Biochemist: Which surface of the target does this nanobody cover? The target is a glutaredoxin domain-containing protein from Chloroflexota, and both chains are numbered sequentially.

Target: MPLTLVMINRTSGCPQSTLARRILDDLGVDYVEQHYDVDPAVRERLLRWTGFLSIPTLYVADGDPAQPISPPEPITPGTSPRGIDRGSMLTEPSTDQLLAWLRKHGLTRASEWVLG

Starting binder: QVQLVESGGGLVQAGGSLRLSCAASGRTDSIAAMGWFRQAPGKEREFVAAIYLLIGETYYADSVKGRFTISRDNAKNTVYLQMNSLKPEDTAVYYCAARLRTPGTRGGKREFAYWGQGTQVTVSS

A model of the two together, with the target as the first chain:
Amino acid sequence: MPLTLVMINRTSGCPQSTLARRILDDLGVDYVEQHYDVDPAVRERLLRWTGFLSIPTLYVADGDPAQPISPPEPITPGTSPRGIDRGSMLTEPSTDQLLAWLRKHGLTRASEWVLG
Amino acid sequence: QVQLVESGGGLVQAGGSLRLSCAASGRTDSIAAMGWFRQAPGKEREFVAAIYLLIGETYYADSVKGRFTISRDNAKNTVYLQMNSLKPEDTAVYYCAARLRTPGTRGGKREFAYWGQGTQVTVSS
Repeated sequence: MPLTLVMINRTSGCPQSTLARRILDDLGVDYVEQHYDVDPAVRERLLRWTGFLSIPTLYVADGDPAQPISPPEPITPGTSPRGIDRGSMLTEPSTDQLLAWLRKHGLTRASEWVLG
Repeated sequence: QVQLVESGGGLVQAGGSLRLSCAASGRTDSIAAMGWFRQAPGKEREFVAAIYLLIGETYYADSVKGRFTISRDNAKNTVYLQMNSLKPEDTAVYYCAARLRTPGTRGGKREFAYWGQGTQVTVSS
């Protein structure tokens, strides 16, 4: 079953989400965006998973884009999820953290360096 | 559209070094990656090296790992290929190529869409 990368952000500008999108687009990684400022269900899930409205939050799903492939690893309530690899989910990553996480899930492939 | 101009090719003795440059112009803000390919007489064109311009991540063919280094200067929209410990089998026309950024969810192939004219590298024994 093909994996789906989901990125939660908002429709208004956010430098971290813009950078993450740019990286995904450069790498040619397929993803679905969800926006917490227009979809209350997305907002509710984001608050439940992160404890804040922390964006960008990325996760891997394998069918239903509302369901990560596994529950994100727990964090202590009230602490920031920023940059923590929670298995299926990663919030507010640095560039290096994002790249490492994408490789771990097999979402970046060397075979893309073909001529045609 | 994007234009690519290679320079730095020439004749060099085995064991020597050469540095290739590729300057990009035109719609350079849409370029995701640049790279080098080479084609020797009677052979198919083969991948040599590539770099993602934004993140700086590099990739190499096994035949050149440890000898060739790709780098970029984003202010000049230029990538470089430093070729050390050159061998006669490195003799080829070296082509610069660029791959455009592709917005998410498309699922299509990612191809090098733009190519330079090539620069000859000849390594004598």

Structural biologist: It covers the target's helix around D26, the following loop, and a patch around W113. Structures and outcomes here are all computed, with no binding measured.

Biochemist: The first round changes the binder's CDR3: T to V at position 102, R to S at position 110 and A to E at position 113. What happens?

Structural biologist: T102 and R110 hydrogen-bond to the target's backbone at D25 and G28 respectively, while A113 has no steady partner. Predicted affinity increases, and all three replacements are kept. The new residues make little contact, but binder G104 gains a backbone hydrogen bond with target Y31. The loop may settle better, though no single replacement can take credit.

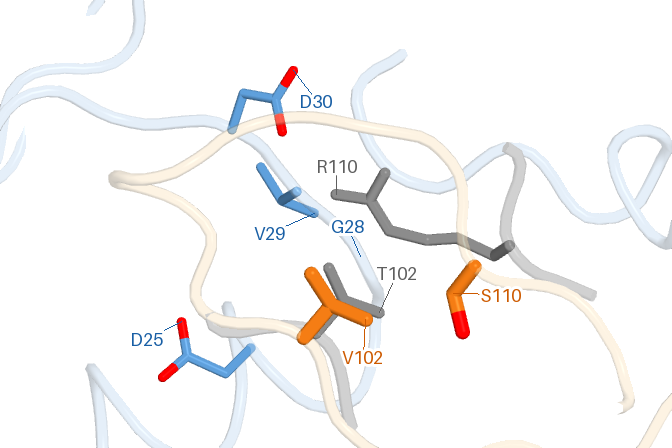
R to S at position 110 and T to V at position 102, old side chains gray and new orange, with target D25, G28 and D30 in blue. The close-ups each come from a single predicted structure, whose polar contacts are dashed; the text follows the consensus of the predictions, so the two can differ.

Biochemist: Building on that, R to E at position 101?

Structural biologist: R101 lies against target R22 and D25 and forms a salt bridge with D26. The variant scores far below the best design so far, with no reliable placement. The two aspartates probably repel glutamate.

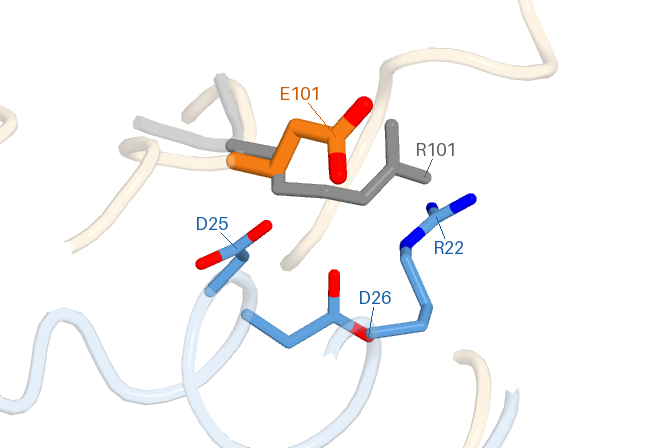
R to E at position 101, with target R22, D25 and D26.

Biochemist: What about A to R at position 32, in CDR1?

Structural biologist: A32 rests against target D26. Predicted affinity decreases sharply, and the binder's position becomes uncertain. Arginine may be too bulky here, despite its complementary charge.

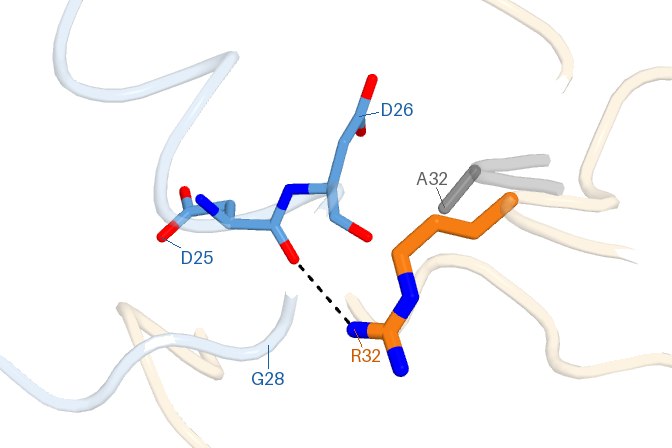
A to R at position 32, with target D25, D26 and G28.

Biochemist: And I to P at position 55, in CDR2?

Structural biologist: I55 touches target I23, T95 and L99. The modelled interaction gets much weaker, with no dependable pose. Proline likely covers this largely hydrophobic patch poorly and may distort the loop.

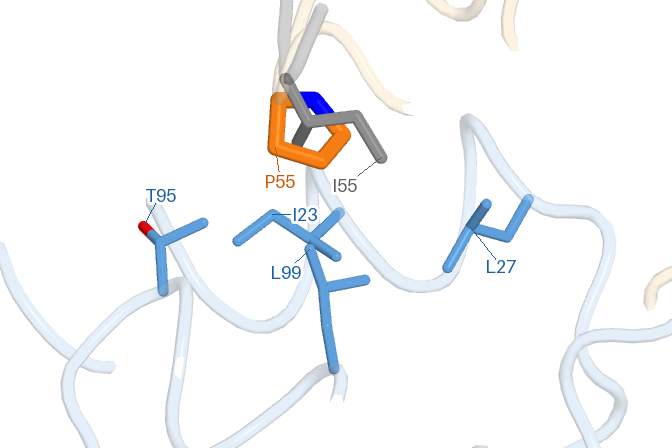
I to P at position 55, with target I23, T95 and L99.

Biochemist: Suppose we combine A to V at position 32, L to F at position 54 and T to S at position 105?

Structural biologist: The original residues touch target D26, R22 and Y31 respectively. This combination is predicted to diminish binding. F54 adds target L19, but S105 leaves Y31, the binder shifts, and its R101 loses packing against D25 and D26. The replacements' individual effects can't be separated here.

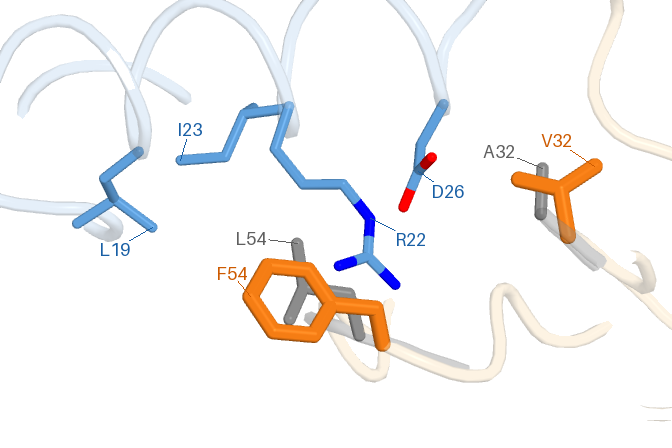
L to F at position 54 and A to V at position 32, with target L19, R22 and D26.

Biochemist: How about A to G at position 32, L to M at position 54 and G to I at position 108?

Structural biologist: A32 meets target D26, L54 meets R22, and G108 grazes D30. This round scores far below the best design so far. Without a trustworthy pose, contacts can't explain why.

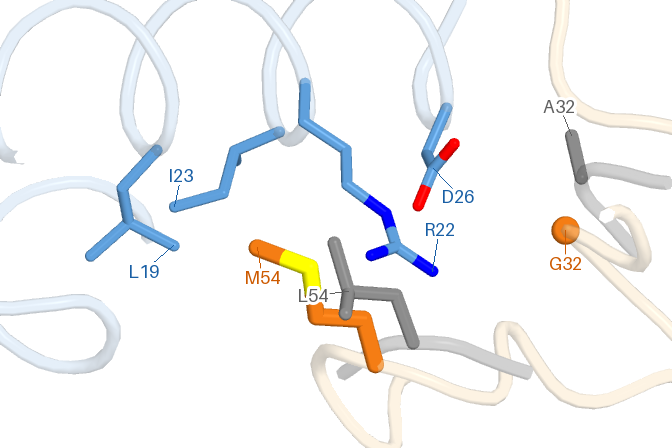
L to M at position 54 and A to G at position 32, with target R22 and D26.

Biochemist: What does I to T at position 55 do?

Structural biologist: Isoleucine spans target I23, T95 and L99. Predicted affinity decreases. Threonine retains only L99, suggesting it is too small or polar for this patch.

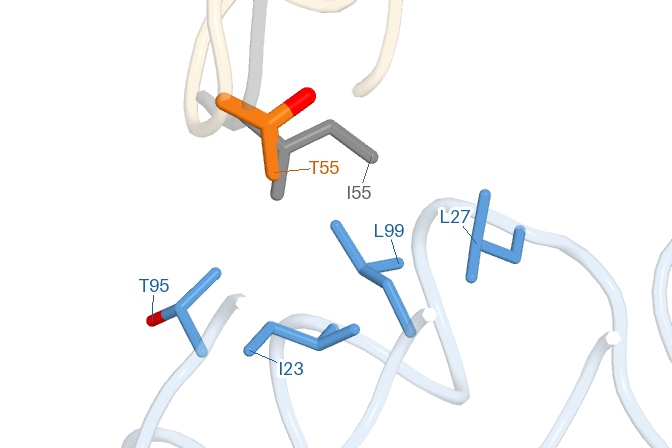
I to T at position 55, with target I23, T95 and L99.

Biochemist: And L to F at position 54 alone?

Structural biologist: L54 leans on target R22. The modelled interaction gets stronger, so F54 is carried forward. The ring keeps R22 and reaches L19, probably burying more hydrophobic surface, while binder F47 regains a contact with target W113. The earlier combination containing F54 therefore likely suffered from its other replacements.

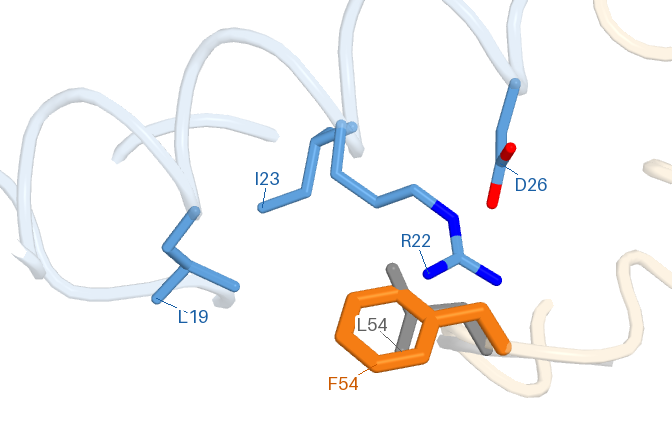
L to F at position 54, with target L19 and R22.

Biochemist: Then F to T at position 54?

Structural biologist: That removes the ring covering target L19 and R22. Predicted affinity decreases steeply, and no convincing pose emerges. Threonine is presumably too short to bridge them.

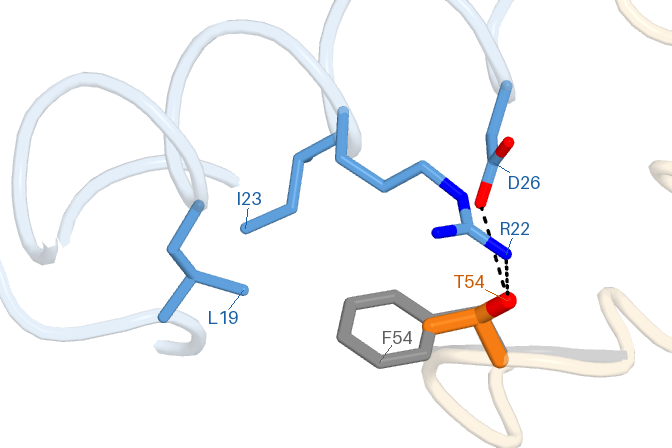
F to T at position 54, with target L19 and R22.

Biochemist: What about I to F at position 55?

Structural biologist: I55 now contacts target L27 and L99. Predicted affinity is about unchanged, so isoleucine stays. Phenylalanine adds target I23, with gains and losses elsewhere. Either large hydrophobic side chain seems acceptable.

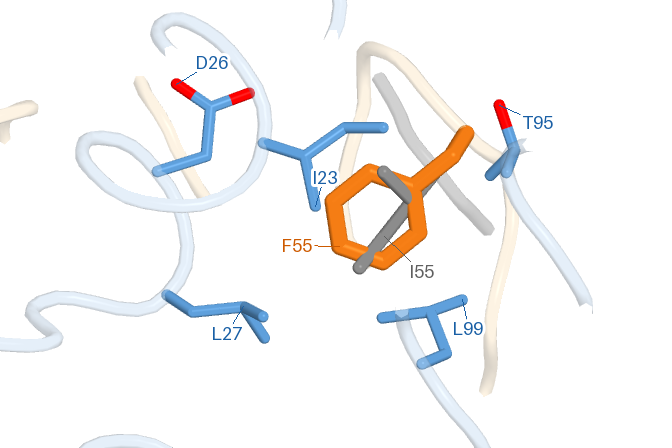
I to F at position 55, with target I23, L27 and L99.

Biochemist: Also in CDR2, E to R at position 57?

Structural biologist: E57 touches target L99 and forms a salt bridge with R103. The variant scores about level with the best design so far and isn't adopted. Arginine keeps L99 but brings a like charge near R103, while binder R99 gains a hydrogen bond to target L27's backbone. Perhaps that compensates, or the salt bridge contributes little.

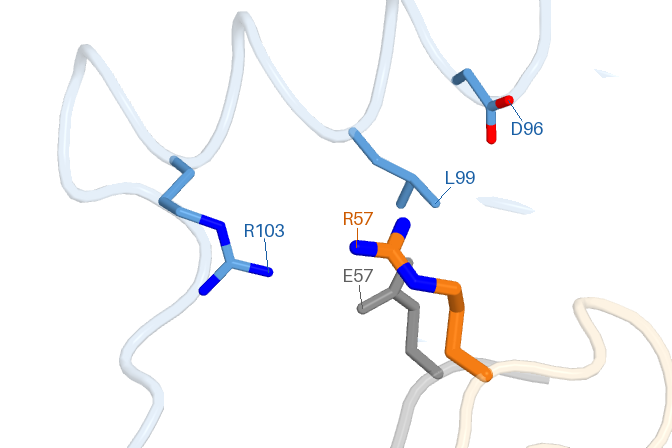
E to R at position 57, with target L99 and R103.

Biochemist: And A to N at position 32?

Structural biologist: Alanine's methyl group sits against target D26. The replacement is predicted to diminish binding greatly, leaving no credible placement. As with arginine, crowding is plausible.

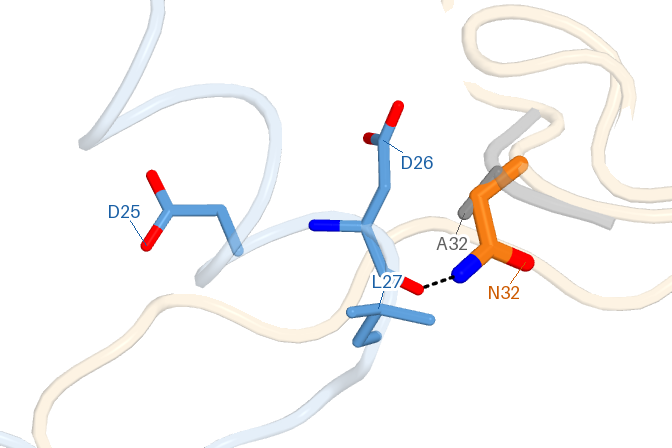
A to N at position 32, with target D25, D26 and L27.

Biochemist: Next door, A to P at position 33?

Structural biologist: A33 contacts target W113. Proline is predicted to boost binding greatly, and it is kept. It still meets W113, while binder R99 gains a hydrogen bond to target D26's backbone, and binder G108's backbone gains one to target R109. Proline may stiffen CDR1 while fitting snugly against the tryptophan ring.

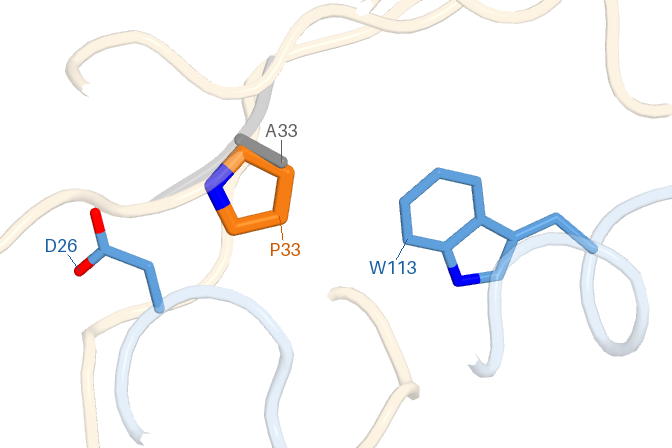
A to P at position 33, with target D26 and W113.

Biochemist: What follows from G to L at position 108?

Structural biologist: G108's backbone hydrogen-bonds to target D30 and R109. The modelled interaction gets much weaker. Leucine makes no lasting contact, and binder K109 loses its backbone bond with target G28. Glycine probably permits a loop shape that leucine resists.

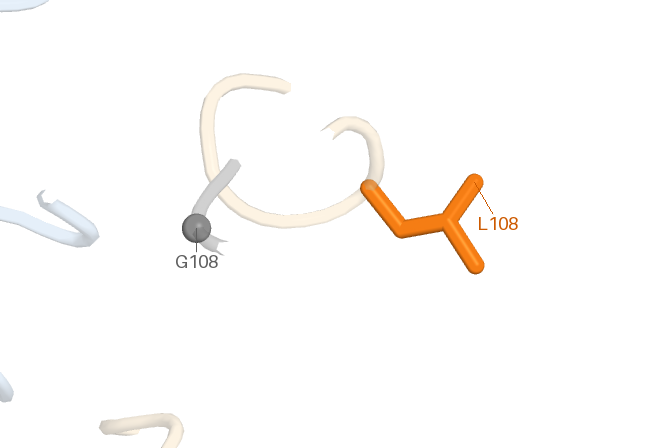
G to L at position 108, with the old binder laid onto the new pose and no target residue close enough to draw.

Biochemist: And A to V at position 32 by itself?

Structural biologist: A32 still sits against target D26. Predicted affinity decreases sharply. Valine keeps that contact and binder I55 loses target I23, which hardly explains so large a drop. Again, room for anything beyond alanine seems limited.

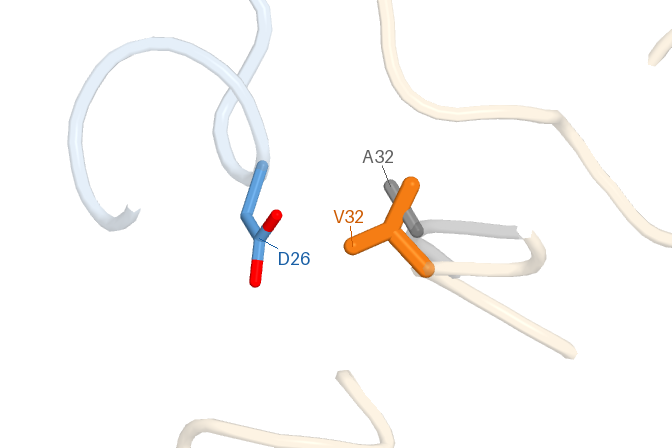
A to V at position 32, with target D26.

Biochemist: How about Y to F at position 52, T to R at position 105 and K to H at position 109?

Structural biologist: Y52 touches target D26, L27 and W113, T105 touches Y31, and K109 pairs with G28 backbone to backbone. This scores far below the best design so far. F52 keeps its contacts and R105 forms a salt bridge with target E33, but backbone hydrogen bonds to target G28, Y31 and R109 disappear. CDR3 may be unseated, though the blame can't be assigned to one replacement.

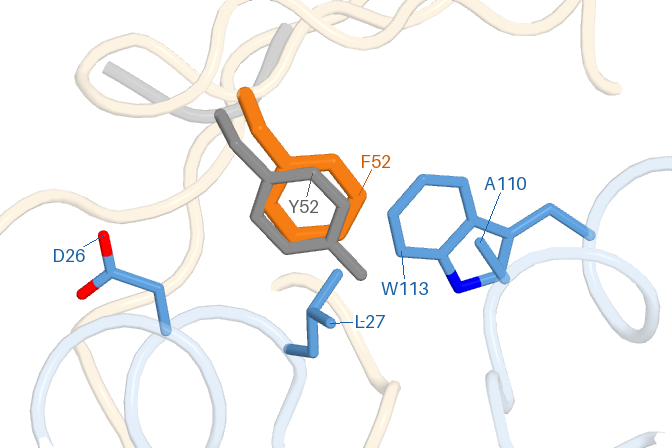
Y to F at position 52, with target D26, L27 and W113.

Biochemist: What about S to R at position 110, restoring the starting residue?

Structural biologist: S110 now lies against target R109 and hydrogen-bonds to E112 and, through its backbone, W113. The modelled interaction gets weaker. Arginine bonds to target G28 and forms a salt bridge with D30, but approaches the target's positive R109. Binder G108 and K109 each lose a backbone hydrogen bond, so bulk and repulsion may outweigh the gains.

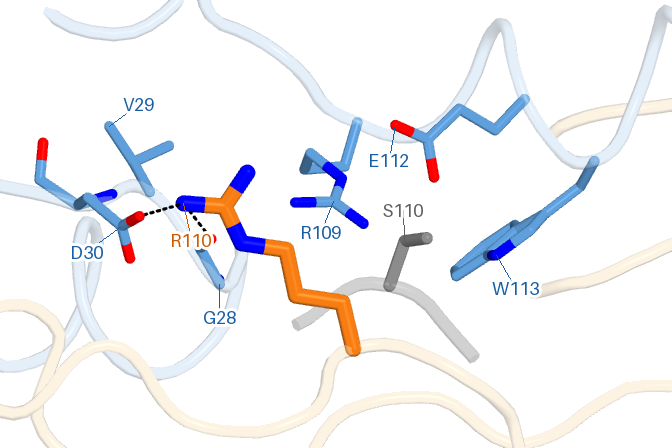
S to R at position 110, with target G28, D30, R109 and E112.

Biochemist: Which design is best overall?

Structural biologist: The one carrying binder P33, F54, V102, S110 and E113. It scores far above the start, with a confidently predicted interface.

Final binder: QVQLVESGGGLVQAGGSLRLSCAASGRTDSIAPMGWFRQAPGKEREFVAAIYLFIGETYYADSVKGRFTISRDNAKNTVYLQMNSLKPEDTAVYYCAARLRVPGTRGGKSEFEYWGQGTQVTVSS

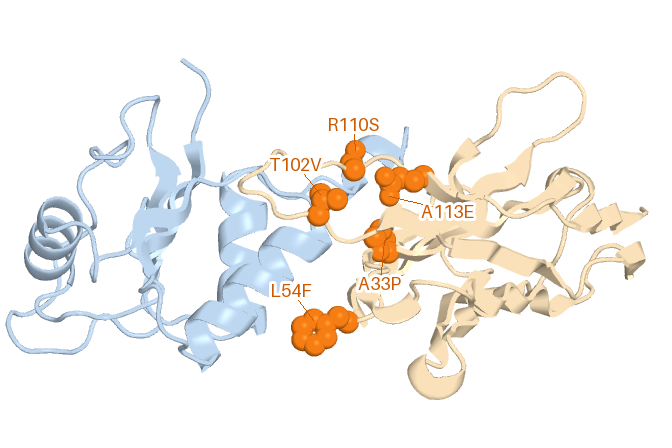
The final complex, target pale blue and binder pale orange, with side chains that differ from the start as orange spheres.

Biochemist: So what does this target want from a binder?

Structural biologist: The predictions favor surrounding target W113 with binder P33, alongside the aromatic F47, Y52, Y59 and F112. They favor phenylalanine at binder position 54 over target L19 and R22, and a large hydrophobic residue at 55 against target I23, L27 and L99. Near target D26, they prefer the binder's small A32 and positive R101. Binder G104, G108, K109 and S110 hold CDR3 through backbone hydrogen bonds, with glycine preferred at 108 and serine at 110. Charge at binder position 57 seems flexible.

They disfavor larger residues at binder position 32, negative charge at 101, threonine at 54 or 55, proline at 55, and bulk at 108 or 110. In these models, a new salt bridge doesn't appear to repay lost backbone hydrogen bonds.